# Shaping an antibody Fv against a DUF3908 family protein

Target, a DUF3908 family protein from Priestia megaterium: MAYTFGEFKEEVKNRNFFGRQKYVSIVEDIQKLYDESTIKFFYPKNLTNDKEKELYIFFQDGYLLIQVDGQPQNKYQHYYCKPVSKTLVTSEYGVEELKVEFNNSQTLIFNDLADSNSEWRAEYTDYIKELYKII

Starting Fv: VH: EVQLVESGGGLVQPGGSLRLSCAASGFIPAITFWHWVRQAPGKGLEWLGEIAADTGEKDYADSVKGRFTISADTSKNTAYLQMNSLRAEDTAVYYCARLVTGFGRKPREYWGQGTLVTVSS VL: DIQMTQSPSSLSASVGDRVTITCRASQDVLWFLAWYQQKPGKAPKLLIYSADTLESGVPSRFSGSGSGTDFTLTISSLQPEDFATYYCQQEWDDEFTFGQGTKVEIK

Backbone model:
Amino acid sequence: MAYTFGEFKEEVKNRNFFGRQKYVSIVEDIQKLYDESTIKFFYPKNLTNDKEKELYIFFQDGYLLIQVDGQPQNKYQHYYCKPVSKTLVTSEYGVEELKVEFNNSQTLIFNDLADSNSEWRAEYTDYIKELYKII
Amino acid sequence: EVQLVESGGGLVQPGGSLRLSCAASGFIPAITFWHWVRQAPGKGLEWLGEIAADTGEKDYADSVKGRFTISADTSKNTAYLQMNSLRAEDTAVYYCARLVTGFGRKPREYWGQGTLVTVSS
Amino acid sequence: DIQMTQSPSSLSASVGDRVTITCRASQDVLWFLAWYQQKPGKAPKLLIYSADTLESGVPSRFSGSGSGTDFTLTISSLQPEDFATYYCQQEWDDEFTFGQGTKVEIK
């Protein structure tokens, strides 16, 4: 089952969620700049580890990347692109990695362990599987 | 069922140090935050700090910043409060609390029963 | 840090009364406000989070309202087991401060 932007929004509002103030402003910005009903998929890299946070939001016309920890300011980049190929790496334990290549020469890699940690790996395996289905 | 057990409290002289532990039992596959809260005899609750166990991010109350350190060992499902340079006003019951949430799960909050720290003047 | 001021410091009420406790933040905390109940010798128990959302298992006679700087906890019909001290806590900034508490005594 995939983790949705709606669930992320609710969790950001409710309790101590990963340096909450920065994510509240991000949710508010997305609500001002986008129609939430157009969001096809939400994938948050690094929420459960100490790497720089990257939030991916997929739309019909491409994807939005939000870089949370890269600068004093958040950076929002909307890429207008279509997938041209997708590659799934699996093991006996399930989906491990998805690589997506786009017609604008962008390449995205989603990895269950690298994007999370050992505790959350299984959930990210499911998120990658669901992303593969819709992209 | 999740239970939290604090340990490590006791009597200590001013200027001394103590390390409190808070061990969780039971399985919780969720994003975890550990909080430390204290209550001096006859007084209200005072939040001391938190650690996000998954990321290692920490925050402290100004009253204890620089003297207290929060840490967590996810493999042992345990949080720690290292208290240094203790003062008489640090005498209190110390509670740990564990907030679990994330990825579509309902938030749940668990509290220990507290451990007494007495700093003799 | 953000200061949280509760009113009243204590109150006495009868079973069945409507009880109202207020909490004021020194600066805007949006809806990041929790209410706790604590009985003597026990750990605090979360009642309400996000200003108005009841924690699982909390009786519906408890309700929370407010946003920004002014918040209210209401017990619509006080029960004998509601004799306790109540605390608000803001969770907006990086220091999650409690109010000083409100002691509710039953006449």

Residues are numbered sequentially along each chain. All complexes are modeled, so the binding outcomes are predictions rather than measurements.

The site centers on a target loop, R15 to F18, and nearby helices. At the start, VH covers the target's aromatic F17, F18 and W120, while VL lies along target K13 to V24.

## The rim of the central loop

The first step changes E to H at VL position 91, in CDR-L3. With this edit, the binder is expected to bind less tightly. The glutamate forms a salt bridge with target R15, whereas the variant cannot be placed reliably. Histidine removes the negative charge and adds a ring that may fit poorly between target R15 and R20.

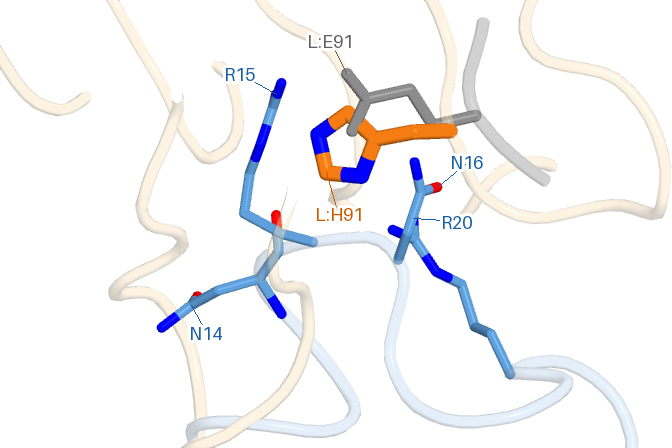
E to H at VL 91, overlaid on the earlier pose, with the old side chain gray, the new one orange and target N14, R15, N16 and R20 blue. These views use one predicted model apiece and draw its polar contacts as dashes; only those that persist from model to model count as bonds in the text.

The next step combines F to Y at VH position 33, Y to K at VL position 49 and S to L at VL position 50. The bottom line is poorer predicted binding. Originally, VH F33 rests against target N16, F17 and F18, VL Y49 lies against target R15, and VL S50 hydrogen-bonds to target K13 and N14. The variant has no dependable pose, and no single edit can be blamed. The starting design stays.

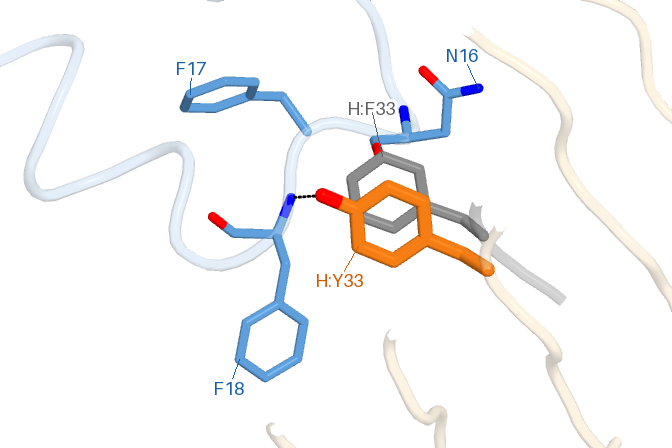
F to Y at VH 33, beside target N16, F17 and F18.

## CDR-H3

After K to Q at VH position 106, predicted binding is better than that of the starting design. Neither side chain holds a lasting contact, and VH F103 even loses contacts with target E11, L47 and Y124, so the contacts do not explain the gain. This becomes the best design so far.

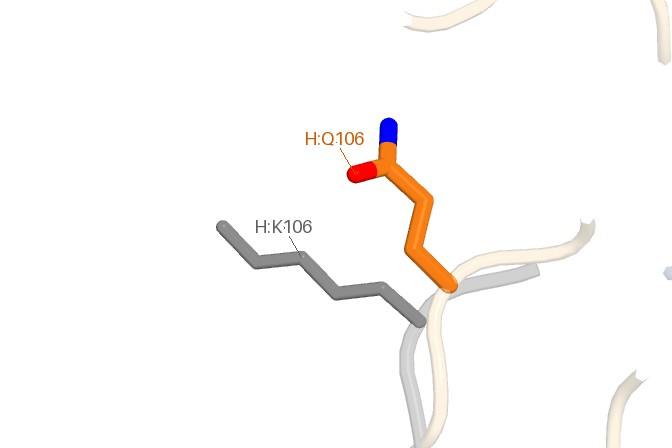
K to Q at VH 106, with no target residue close enough to draw.

Once G to F at VH position 102 is introduced, the Fv becomes a weaker binder in the model. Glycine only grazes target E11. Phenylalanine reaches target W120, but VH D54 leaves target T48 and VH F103 leaves target Y127. The added bulk may unsettle its neighbors, and glycine stays.

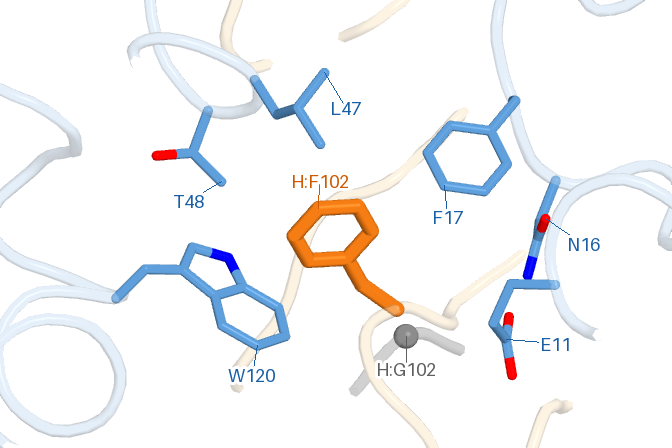
G to F at VH 102, among target E11, F17, T48 and W120.

This step edits VH with F to V at position 103, G to T at position 104 and R to L at position 105. Judged against the best design so far, the variant's predicted hold is looser. VH F103 nestles among target Y3, T48, W120, E123 and Y127, while the other two residues make only glancing contact. None of the replacements engages the target steadily. Losing the ring from this aromatic pocket is a plausible cause, though it is not tested alone.

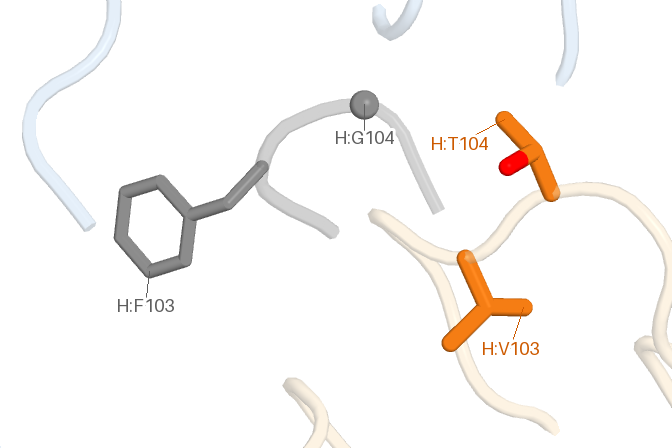
F to V at VH 103 and G to T at VH 104, with the old binder overlaid on the new pose and no target residue in range.

## CDR-H2 and CDR-H1

Note that D to V at VH position 59 is expected to weaken the complex. Aspartate sits against target F18, whereas valine makes no stable contact, and VH D54 again parts from target T48. A more hydrophobic residue does not necessarily meet a nearby ring better.

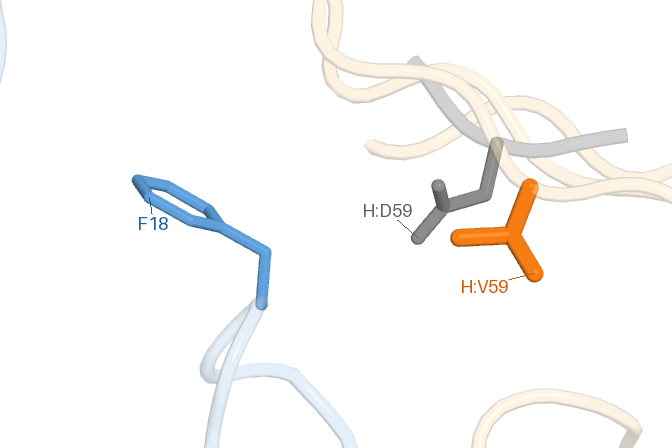
D to V at VH 59, near target F18.

With P to K at VH position 29, the binder is expected to bind far more tightly. Proline merely brushes target E119 and W120. Lysine lies along both, hydrogen-bonds to the backbone of target E119 and forms a salt bridge with target E123. Its long hydrocarbon stem and positive tip appear well matched to a tryptophan flanked by acids. The edit is kept, although VH F103 loses contact with target Y127.

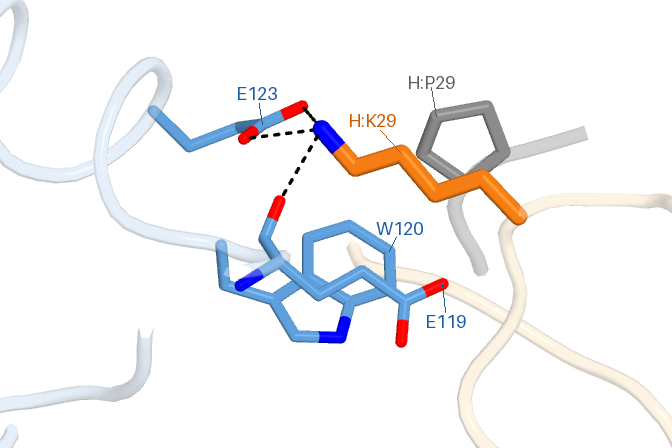
P to K at VH 29, with target E119, W120 and E123.

The bottom line on A to N at VH position 52 is far poorer predicted binding. Alanine's methyl group fits against target F18, which asparagine hardly contacts. VH I31 also loses target W120, and VH F33 loses target F17, despite new CDR-L3 contacts with the central loop. A larger, polar group probably disturbs a close nonpolar fit.

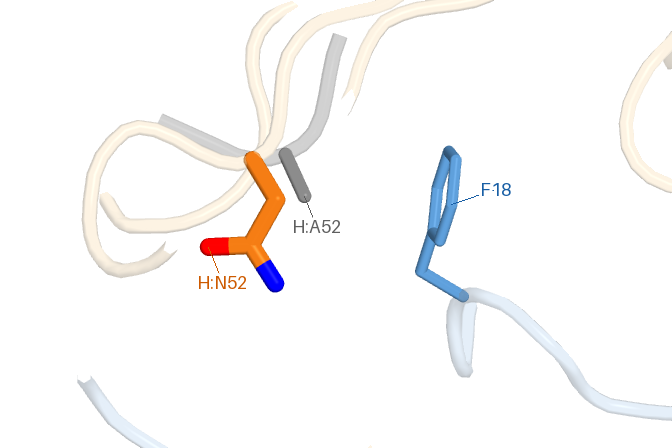
A to N at VH 52, beside target F18.

The next step repeats A to N at VH position 52, adding R to E at VH position 105 and Q to K at VH position 106. Predicted binding is far worse than that of the best design so far. Beforehand, VH A52 meets target F18, VH R105 skims target E11 and N16, and VH Q106 has no steady partner. No trustworthy pose emerges afterward. VH N52 and K106 are each disfavored in earlier comparisons, so the cost of the charge reversal itself is unknown.

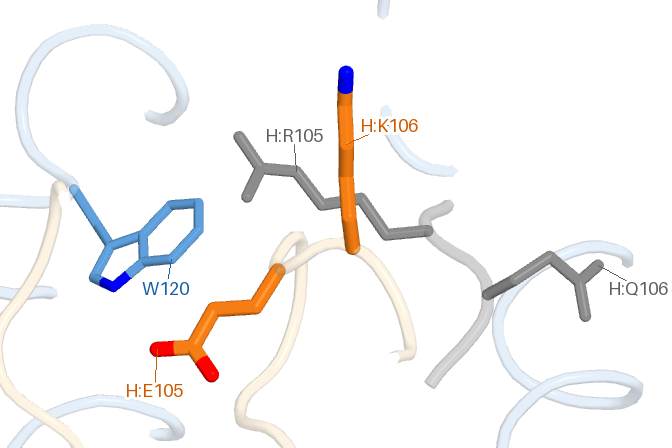
R to E at VH 105 and Q to K at VH 106, overlaid on the earlier pose near target W120.

## The flanks of the site

Once Y to E at VL position 49 is introduced, the Fv is predicted to be a weaker binder. Both versions of this framework residue touch target R15, but glutamate gains no salt bridge there, and VL E91 loses one with target R20. A flat ring may suit the arginine better than another acid does.

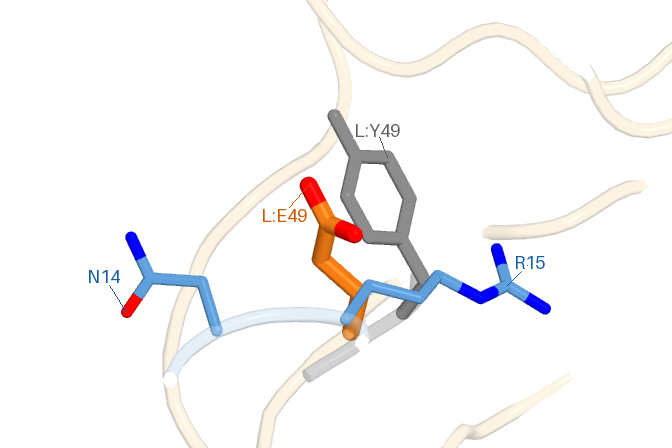
Y to E at VL 49, with target N14 and R15.

This step pairs D to E at VH position 54 with T to K at VL position 53. Against the best design so far, the computed hold is firmer. Either acid at VH 54 touches target T48 and sits near the like-charged target E119. VL K53 just reaches target N14, where threonine has no steady contact. Elsewhere, VH E57 gains a salt bridge with the target's own K53. Credit cannot be divided, and both edits carry forward.

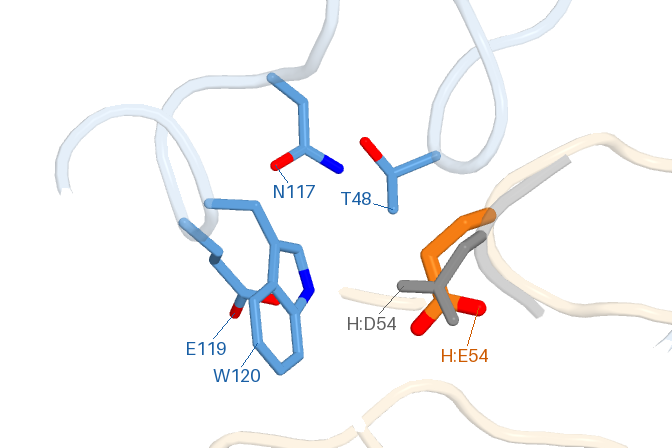
D to E at VH 54, near target T48, N117, E119 and W120.

## Around target F17 and R20

Note that F to Y at VH position 33, together with P to G at VH position 107, is expected to weaken the complex. Tyrosine adds a hydrogen bond to the backbone of target N16 but gives up target F17. Glycine drops proline's faint contact with target N16. Either the more polar ring or a floppier CDR-H3 could be responsible.

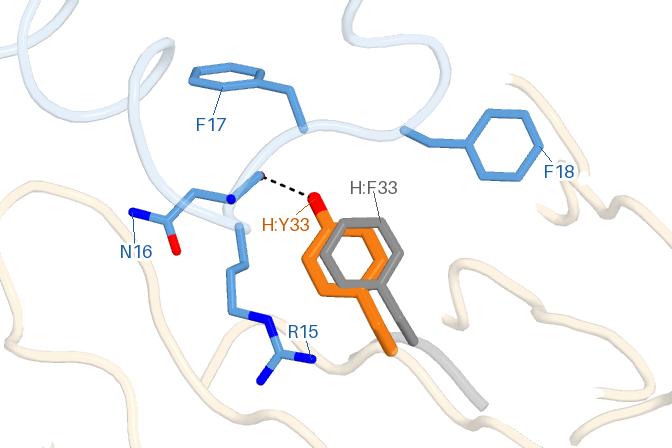
F to Y at VH 33, facing target R15 to F18.

With I to L at VH position 31, L to K at VL position 30 and E to S at VL position 91, the binder is expected to bind more tightly. VH 31 shifts from target T48 and W120 to target F17, and VL 30 loses a marginal contact with target V24. Serine keeps the backbone hydrogen bond to target R20 but surrenders the salt bridges with target R15 and R20. VH E50 now pairs with target R20, which may compensate. All three edits are kept.

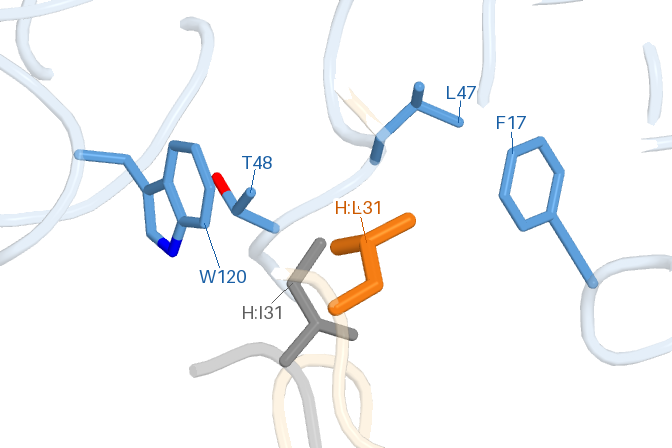
I to L at VH 31, among target F17, L47, T48 and W120.

The next step reverses two of those edits, with L to I at VH position 31 and S to E at VL position 91. The bottom line is poorer computed binding. The salt bridge to target R15 returns, but VH 31 and VH T101 both lose target F17, and isoleucine only grazes target W120. Since VL K30 is unchanged, this supports VH L31 and VL S91 as a pair without separating their effects.

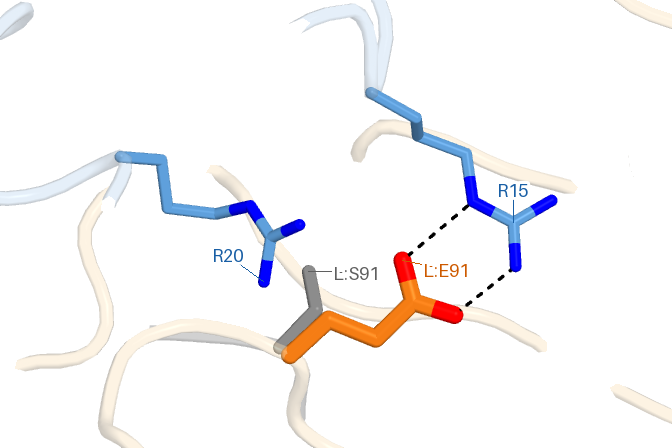
S to E at VL 91, with target R15 and R20.

After F to H at VH position 33 and E to R at VH position 50, predicted binding is worse than that of the best design so far. Histidine retains target F17 and F18 and hydrogen-bonds to the backbone of target N16. Arginine still meets target F18, but the salt bridge with target R20 disappears, as does the one between VH E57 and target K53. Positive charge near target R20 is a likely liability, though the histidine may contribute.

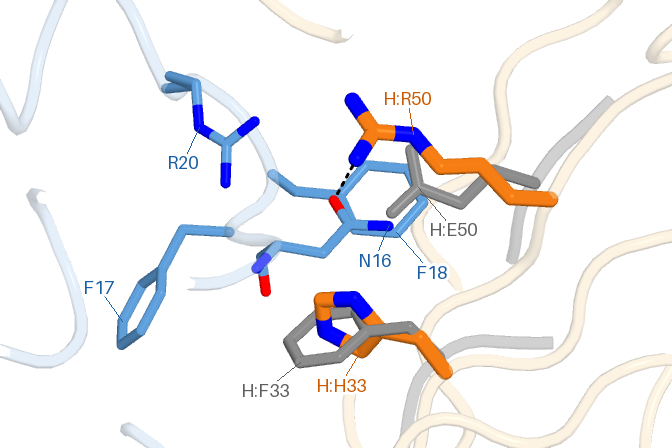
E to R at VH 50 and F to H at VH 33, with target N16, F17, F18 and R20.

## The whole interface

The best design overall: VH: EVQLVESGGGLVQPGGSLRLSCAASGFIKALTFWHWVRQAPGKGLEWLGEIAAETGEKDYADSVKGRFTISADTSKNTAYLQMNSLRAEDTAVYYCARLVTGFGRQPREYWGQGTLVTVSS VL: DIQMTQSPSSLSASVGDRVTITCRASQDVKWFLAWYQQKPGKAPKLLIYSADKLESGVPSRFSGSGSGTDFTLTISSLQPEDFATYYCQQSWDDEFTFGQGTKVEIK

It carries VH K29, L31, E54 and Q106, with VL K30, K53 and S91. It is predicted to bind far better than the start, and its interface is modeled with confidence.

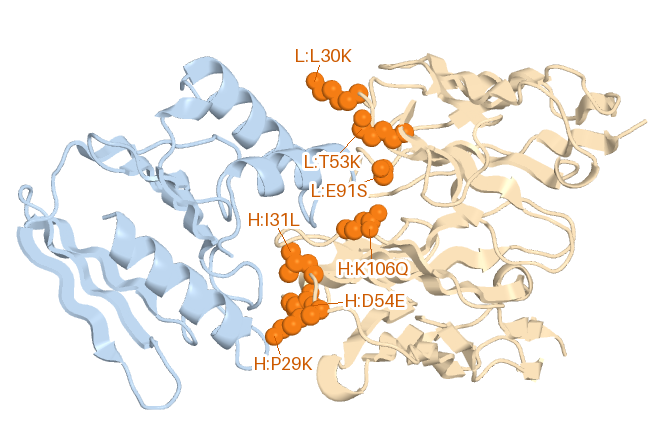
The final complex, with the target pale blue, the binder pale orange and side chains that differ from the start as orange spheres.

The predictions most clearly favor lysine at VH 29, facing target E119, W120 and E123. They also favor a nonpolar fit around target F17 and F18, with a small alanine at VH 52 and, on evidence from combined edits, leucine at VH 31 and phenylalanine at VH 33. Combined edits likewise support an aromatic VH 103, an acidic VH 50 opposite target R20 and a small serine at VL 91. Tyrosine is preferred over glutamate at VL 49.

The predictions argue against a larger polar residue at VH 52, a bulky ring at VH 102, valine at VH 59, lysine at VH 106 and histidine at VL 91. They also caution against trading contact with target F17 for an extra hydrogen bond or salt bridge.